User: The target is a PASTA domain-containing protein from Cellulomonas, and the binder is an 86-residue minibinder.
Target sequence: MTMHGRTMLLSLVVLVGGVGVARPELAELPLRVAAPAYDAVTQSSVRNLAMALRSYGLDAGSVDGVTVEELAGWGWVPQDTTAVTIWVGGEEFRVVAQDVRPGASAFEYTTVGTDGGPGQLGLSAARVEDPLPGVTIRPLTGS
Starting binder, the first parent: MTKREQKIAFFKFVVTLAQVMEELKLNEKQRKKVQDKLFEKYGKELKIPEKEIEIYKEMLKEFSGGFPKDEKLLKEVKEEVKEVLK

A model of the two together, with the target as the first chain:
């Protein structure tokens, strides 16, 4: 790399960083452009989670009481950048997951009403702004 | 067999097939051939709607989980996979 090329590259990096501090919405631009890739990873993770939950439930007789550690034993490990909520009830479950980074969509998967069939993954209206990453497991009937 | 029991049986077949294909270290061409033939066979036998078969095919591509223990079904599916690839 020539001296002018190296100097211009470093100046560009500093300029982008400085613009991000003064204009916070511009600091989010790279993350928003990558959101379709994050959404693809989230959808893949939800499909894996659904298979793990069904497999666990068949082995244990119920998905009630499942833990994240047990789901890892069935092949699902949560992403550090996702917010995941799992509602469990007997043999049925519902999942909502979203990447916490800007521009990401929320996805939903439910077995409720499928009579033992696979759920179907879709966009969720339960998207929230600025979610915290992590996994929450709750009963389907609420509490 | 109820509709629910048929759908659960199909799920057990799907996860068992994933285990067999991993154990036998099938390449992509072999996996596609086995999946196409056995999903058609078990889907018809268990009367599974085509849309649900397609959902499981999509999920199977990225399935990396553990498998329910069913040694009888595992042996049966393994023999059928070997017959398809014969």
Structures and binding outcomes here are all computed, not measured, and any of them may be mistaken. The first mutant has four changes: K3->R, R4->L and F11->R in helix 1, and E58->R in helix 3. In the parent, R4 forms salt bridges with the target's E91, E92 and D115, and F11 packs against its M51, R54, S55 and L58. K3 only grazes D115, and E58 only grazes R47. What would you expect these changes to do to the strength of binding, if anything?

Expert: Probably weaken it, by a large margin, so the parent stays. The binder shifts to a different pose. L4 now rests on the target's A72, while R11 hydrogen-bonds to N48 and to the backbone of W74. R3 holds nothing steadily, and R58 just brushes L58. A likely reason is that leucine has no charge to offer the acidic residues R4 was pairing with, though the four changes can't be separated.

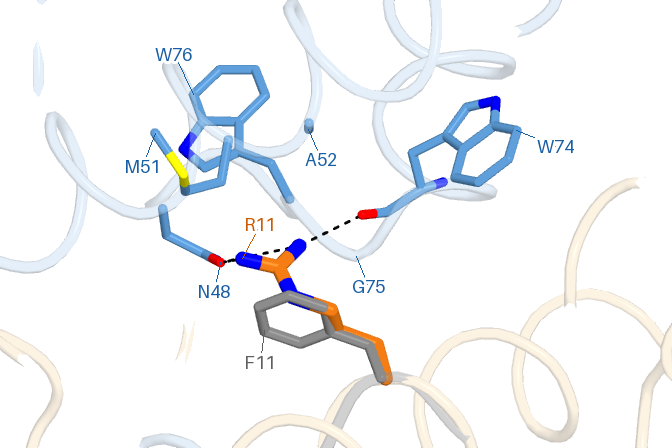
Close-up of F11->R, old side chain gray, new one orange and target residues N48, M51, A52, W74, G75 and W76 blue, with the old binder laid onto the new pose. Dashes in these pictures mark polar contacts in a single prediction; the text goes by what most predictions agree on, which may be fewer bonds.

User: Next, from the same parent: I8->T in helix 1, with Y56->N and E62->K in helix 3. I8 packs on the target's L58 and G116, and Y56 on P118. E62 packs on S44, and its backbone hydrogen-bonds to N48. Does this mutant raise, lower or preserve binding to the target?

Expert: It is predicted to lower it, and severely. The parent is unchanged. The model gives no dependable placement for the new side chains, so there are no new contacts to read. Threonine and asparagine are smaller and more polar than the residues they replace, so weaker packing on L58 and P118 may be part of it.

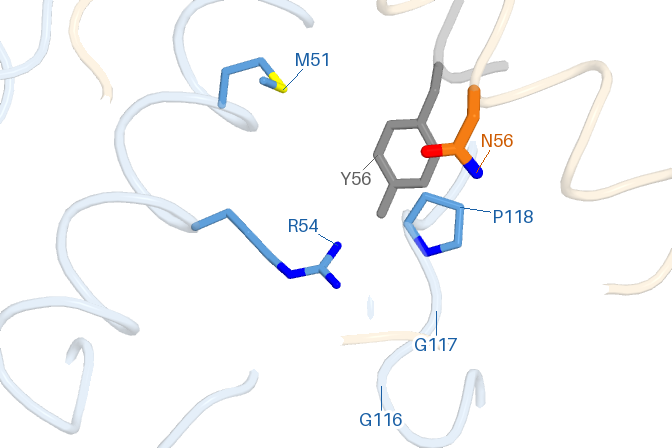
Close-up of Y56->N, with target residues M51, R54, G116, G117 and P118.

User: Now K7->R in helix 1, E58->I and M59->Q in helix 3, and F67->I in the loop that follows. K7 hydrogen-bonds to the backbone of the target's T114 and packs on G116 and G117. M59 packs on R47, M51 and Y109. E58 and F67 make only slight contact, with R47 and W74. If we make these changes, do we lose affinity?

Expert: No, the prediction is that we gain it, and this mutant becomes the parent. R7 keeps K7's contacts and adds a salt bridge to D115 and a hydrogen bond to that residue's backbone. I58 packs on R47. Q59 still packs on M51 and now hydrogen-bonds to Y109, while I67 touches W74 as lightly as F67 did. The added polar contacts probably help, but the gain belongs to the set, not to any one change.

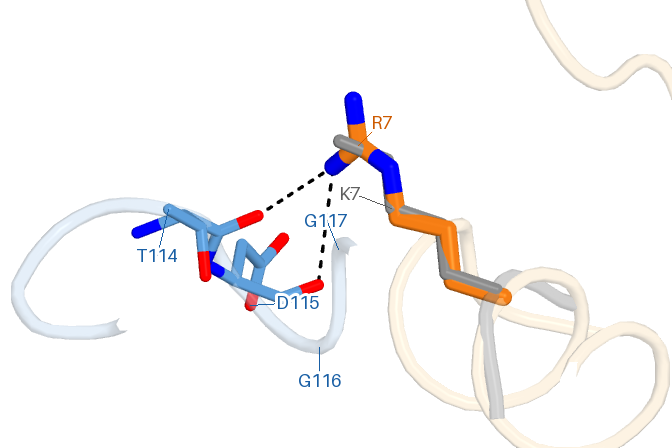
Close-up of K7->R, with target residues T114, D115, G116 and G117.

User: On that new parent: R4->H, F11->W and V14->W in helix 1, and E62->Y in helix 3. R4 still pairs with E91 and E92 and packs on D115. F11 sits on M51, R54, S55 and L58, and V14 just reaches M51. E62 now forms a salt bridge with the target's R47 and packs on S44. Does this make a weaker binder of the target?

Expert: Yes, a much weaker one by prediction, and the parent stands. H4 hydrogen-bonds to E91 and D115 but no longer touches E92. W11 keeps most of F11's contacts but loses S55, and W14 packs on M51. Y62 still packs on R47 without the salt bridge. Histidine and tyrosine are poor stand-ins for fully charged side chains, which may explain some of the loss.

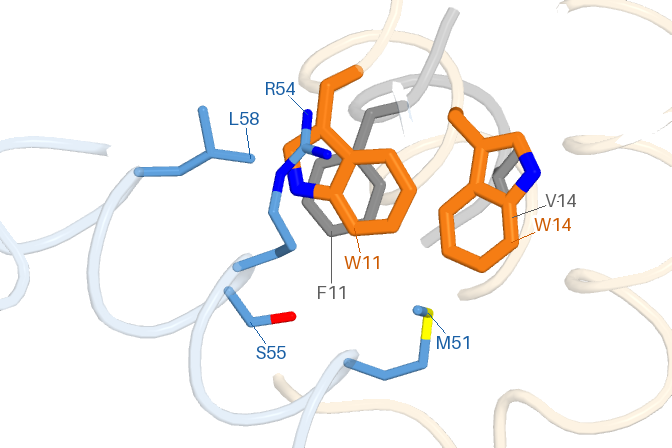
Close-up of F11->W and V14->W, with target residues M51, R54, S55 and L58.

User: Next, V14->I in helix 1, Y56->E and E62->D in helix 3, and F63->H in the loop. In the parent, Y56 hydrogen-bonds to the target's R54 and packs on P118, F63 packs on M51, and E62 and V14 are as before. How would this mutant change the binder's engagement with the target?

Expert: It is expected to weaken engagement greatly, so nothing is carried forward. Yet many contacts look sound: E56 forms a salt bridge with R54, D62 keeps the one with R47, and H63 adds a hydrogen bond to the backbone of W74. Against that, I14 finds no steady contact, D62 no longer packs on S44, F11 loses S55 and I58 loses R47. The contacts alone don't account for so large a drop.

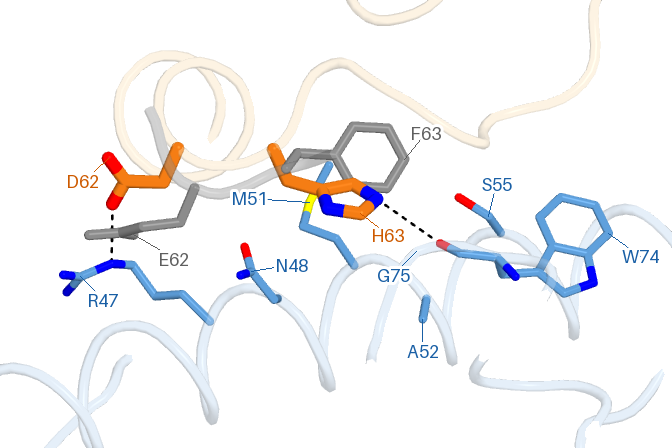
Close-up of F63->H and E62->D, with target residues R47, N48, M51, A52, S55, W74 and G75.

User: Now K3->E and I8->K in helix 1, with F63->M in the loop. K3 lies near the target's D115, I8 lightly touches L58, E91 and G116, and F63 packs on M51. What would you expect these changes to do to the strength of binding, if anything?

Expert: Probably weaken it, again by a lot; the parent holds. K8 gains a salt bridge with E91, and M63 still packs on M51. E3, however, puts a negative charge close to the negative D115, and R7 loses its hydrogen bond to the backbone of T114. Repulsion at D115 is a plausible cause, though the mutant doesn't isolate it.

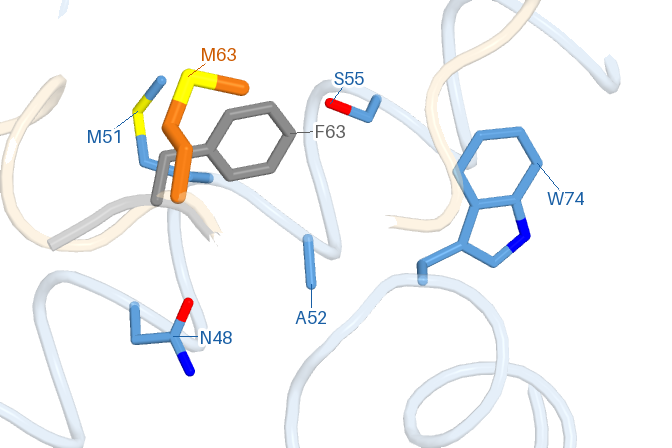
Close-up of F63->M, with target residues N48, M51, A52, S55 and W74.

User: Next, R7->K in helix 1, Q59->N in helix 3 and F63->Q in the loop. R7 has its salt bridge with D115, hydrogen bonds to the backbone of T114 and D115, and packing on G116 and G117. Q59 packs on M51 and hydrogen-bonds to Y109, and F63 packs on M51. Does this mutant raise, lower or preserve binding to the target?

Expert: It is predicted to raise it, and it becomes the new parent. Position 7 is back to its starting lysine, which now packs only on G116. N59 keeps M51 and Y109 and adds a hydrogen bond to R47, while Q63 still packs on M51. Elsewhere, I8 packs more firmly on L58, and E62's backbone hydrogen-bonds to N48. The polar gains around R47 and N48 may outweigh what position 7 gives up, but no single change can be credited.

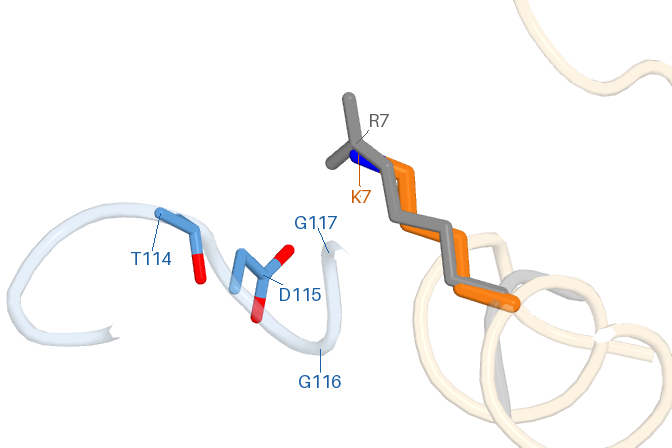
Close-up of R7->K, with target residues T114, D115, G116 and G117.

User: From this parent: I55->S and Y56->Q in helix 3, and I67->F and P68->V in the loop. I55 packs on P118 and Q120, Y56 on P118, and P68 on S55 and L58. I67 only skims S55 and W74. If we make these changes, do we lose affinity?

Expert: Yes, predicted affinity falls steeply, and the parent remains. The model can't place the new side chains reliably. Serine and glutamine are more polar than isoleucine and tyrosine, so a weaker grip on P118 is a reasonable guess, no more.

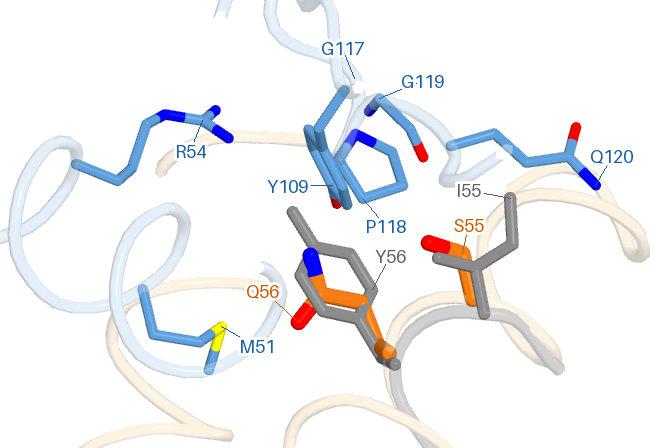
Close-up of I55->S and Y56->Q, the mutant laid onto the parent's pose, with target residues M51, R54, Y109, G117, P118, G119 and Q120.

User: Now E62->L at the end of helix 3, with S64->N and G66->S in the loop. E62 hydrogen-bonds to S44, packs on S44, R47 and N48, and bonds to N48 through its backbone. S64 hydrogen-bonds to N48 and to the backbone of G75. G66 and the target's G73 bond backbone to backbone. Does this make a weaker binder of the target?

Expert: Yes, far weaker by prediction, so the parent is kept. L62 still packs on S44 and R47, but its hydrogen bonds are gone. N64 only skims N48 and G75, and S66 touches S55 and W74 lightly without the bond to G73. Losing that polar network is the likely reason, with the three changes sharing the blame.

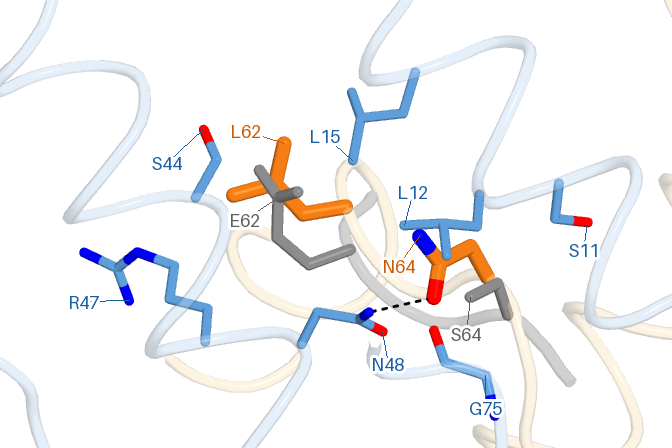
Close-up of E62->L and S64->N, the old binder laid onto the new pose, with target residues S11, L12, L15, S44, R47, N48 and G75.

User: Next, Y56->I and E62->L in helix 3, and P68->K in the loop. The old residues touch what they did before: P118 for Y56, the S44, R47 and N48 group for E62, and S55 and L58 for P68. How would this mutant change the binder's engagement with the target?

Expert: It is expected to weaken engagement sharply, and the parent carries on. No trustworthy placement emerges for any of the three. Leucine can't replace glutamate's charge beside R47, which may matter, but the model shows no contacts to confirm it.

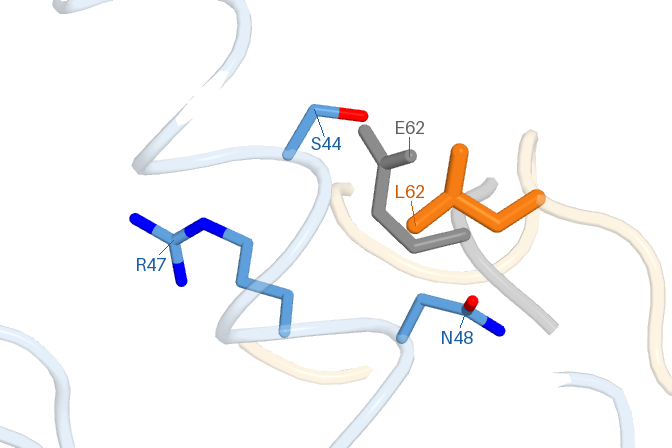
Close-up of E62->L, the mutant laid onto the parent's pose, with target residues S44, R47 and N48.

User: Now K12->F in helix 1, E62->Y in helix 3, and G66->M and P68->V in the loop. K12 barely reaches the target's L58; E62, G66 and P68 hold their usual contacts. What would you expect these changes to do to the strength of binding, if anything?

Expert: Probably weaken it, and heavily. The parent is unchanged. The new side chains have no settled positions in the model. Tyrosine lacks glutamate's charge, and G66 gives way to a much bulkier residue; either could contribute.

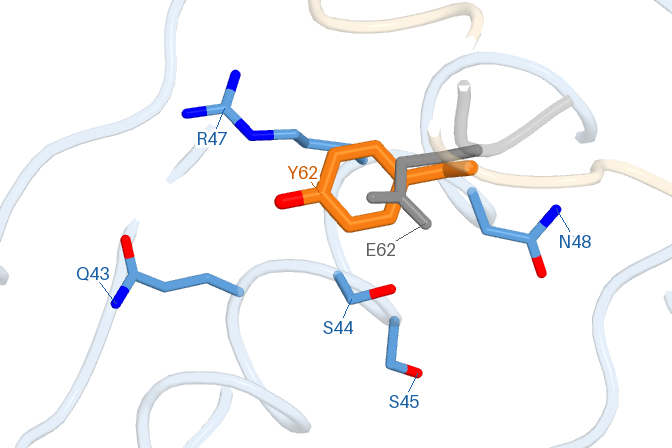
Close-up of E62->Y, the mutant laid onto the parent's pose, with target residues Q43, S44, S45, R47 and N48.

User: Next, I8->T in helix 1, E52->K and I58->L in helix 3, and I67->N in the loop. I8 packs on L58, E52 on P118 and I58 on R47, while I67 brushes S55 and W74. Does this mutant raise, lower or preserve binding to the target?

Expert: It is predicted to lower it, by a wide margin, so the parent stays in place. Again the model offers no reliable positions. Threonine is smaller and more polar than isoleucine, so poorer packing on L58 is one possible reason.

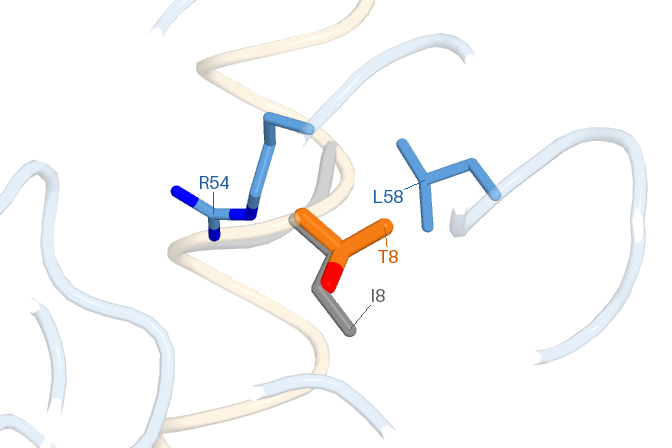
Close-up of I8->T, the mutant laid onto the parent's pose, with target residues R54 and L58.

User: Now K51->I and E62->M in helix 3, and S64->M and I67->Y in the loop. K51 hardly touches the target's Q120. E62 and S64 supply the hydrogen bonds to S44, N48 and the backbone of G75. If we make these changes, do we lose affinity?

Expert: Yes, a large loss is predicted, and the parent is retained. None of the four new side chains is placed with any certainty. Methionine at 62 and 64 can't offer the hydrogen bonds that the glutamate and serine side chains made, a likely cost.

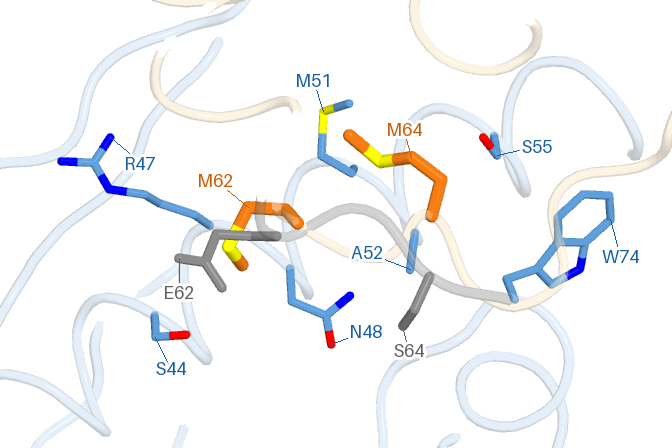
Close-up of E62->M and S64->M, the mutant laid onto the parent's pose, with target residues S44, R47, N48, M51, A52, S55 and W74.

User: Next, I55->V and Y56->W in helix 3, and G66->A in the loop. I55 packs on P118 and Q120, Y56 on P118, and G66 bonds to G73 backbone to backbone. Does this make a weaker binder of the target?

Expert: Yes, much weaker by prediction, so the parent stands. W56 packs on both P118 and M51, and A66 packs on W74. But V55 loses P118 and barely meets Q120, and the bond to G73 disappears. Valine is smaller than isoleucine, which fits the lost packing; how much each change costs is unknown.

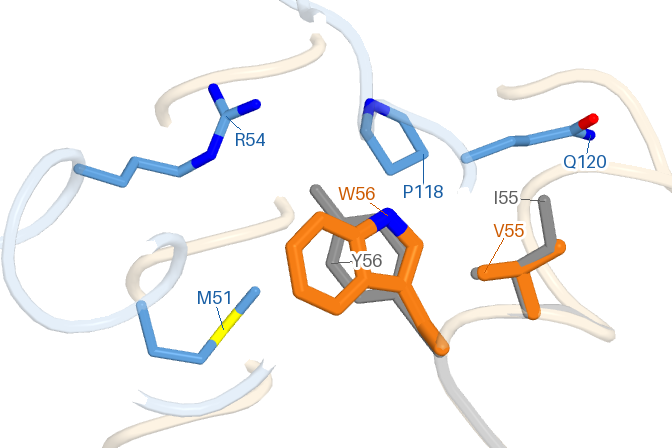
Close-up of Y56->W and I55->V, the old binder laid onto the new pose, with target residues M51, R54, P118 and Q120.

User: Now K12->M and V14->I in helix 1, with I58->M in helix 3. K12 and V14 have only slight contact, with L58 and M51, while I58 packs on R47. How would this mutant change the binder's engagement with the target?

Expert: It is expected to weaken engagement markedly, and the parent is kept. That is a surprising size of effect for residues touching so little. The model doesn't fix the new side chains in place, and the old contacts don't explain the result.

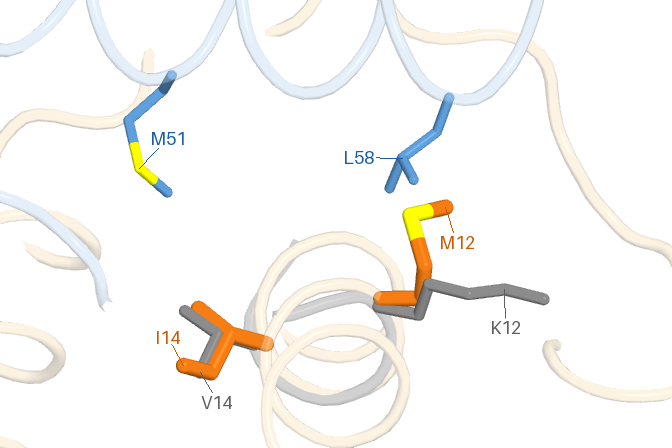
Close-up of K12->M and V14->I, the mutant laid onto the parent's pose, with target residues M51 and L58.

User: Next, E62->F in helix 3, with Q63->L, G66->F and P68->L in the loop. Q63 packs on M51; E62, G66 and P68 hold their usual contacts. What would you expect these changes to do to the strength of binding, if anything?

Expert: Probably weaken it, to a large degree, so the parent remains. F62 packs on R47, L63 on M51, and F66 on N48, M51 and A52. The hydrogen bonds from 62 and 66 vanish, L68 only grazes S55, and F11, I58 and N59 each lose a packing contact. Greasy bulk seems a poor trade for polar contacts here.

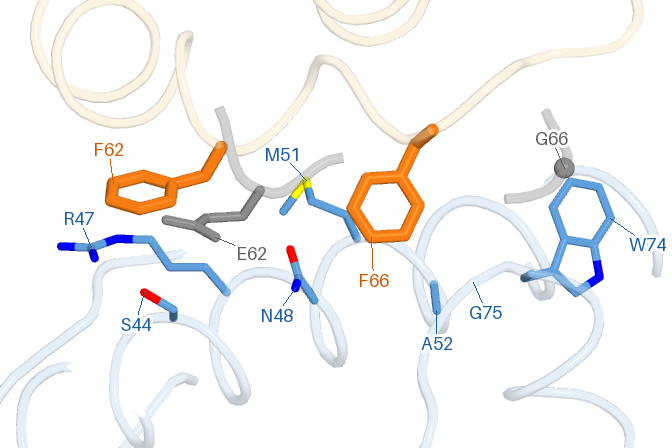
Close-up of E62->F and G66->F, with target residues S44, R47, N48, M51, A52, W74 and G75.

User: Now three in helix 3: K51->R, E52->K and E62->D. K51 is near Q120, E52 packs on P118, and E62 holds S44, R47 and N48. Does this mutant raise, lower or preserve binding to the target?

Expert: It is predicted to lower it, substantially, and the parent is unchanged. The binder takes up a different pose, with new salt bridges from R51 to the target's D59 and from D62 to R54. K52 packs on W74 and hydrogen-bonds to the backbone of G73. Aspartate keeps the charge of E62 but is shorter, which may be why the old contacts aren't held.

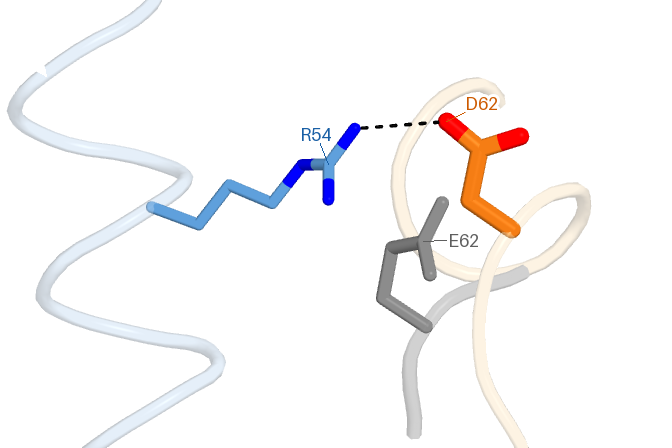
Close-up of E62->D, the old binder laid onto the new pose, with target residue R54.

User: Next, K12->A in helix 1, E62->I in helix 3 and G66->K in the loop. K12 grazes L58, E62 holds S44, R47 and N48, and G66 bonds to the backbone of G73. If we make these changes, do we lose affinity?

Expert: Yes, predicted affinity drops a long way, and the parent stays. The new side chains can't be located with confidence. Isoleucine has neither the charge nor the hydrogen-bonding ability of glutamate's side chain, a probable part of the loss.

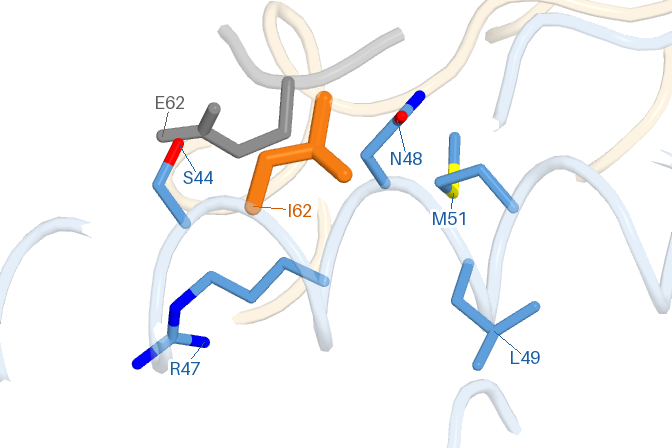
Close-up of E62->I, the mutant laid onto the parent's pose, with target residues S44, R47, N48, L49 and M51.

User: Which design is the best overall, then?

Expert: The parent set by R7->K, Q59->N and F63->Q, which no later mutant displaces. It differs from the start by E58->I, M59->N, F63->Q and F67->I, and is predicted to bind far better.
Best design: MTKREQKIAFFKFVVTLAQVMEELKLNEKQRKKVQDKLFEKYGKELKIPEKEIEIYKINLKEQSGGIPKDEKLLKEVKEEVKEVLK

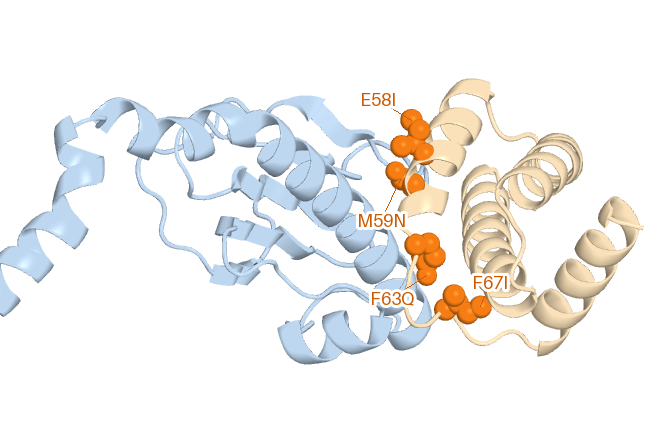
The whole final complex, target pale blue and binder pale orange, with the side chains that differ from the start as orange spheres.

User: So what does this target want from a binder?

Expert: The predictions favor matching each patch of the target in kind. Its acidic residues E91, E92 and D115 call for a positive side chain, the role of R4; avoid negative charge nearby, as with E at 3. Its M51, R54, S55 and L58 suit the aromatic F11, with I8 beside it on L58. P118 suits I55 and Y56, and every replacement tried at those two sits in a losing mutant.

Around S44, R47 and N48, the predictions favor a polar, negative residue of glutamate's length. E62 fits, and all its replacements, greasy, aromatic, positive or shorter, come in losing mutants. N59 adds hydrogen bonds to R47 and Y109, and I58 packs on R47. In the loop, keep the small polar S64, keep G66 for its backbone bond to G73, and keep P68 on S55 and L58. Position 63 tolerates a polar Q against M51, and position 7 accepts either K or R.

Hold all this with some doubt. Every mutant combined several changes, so no position has been tested alone, and a new salt bridge or more packing didn't guarantee a better prediction.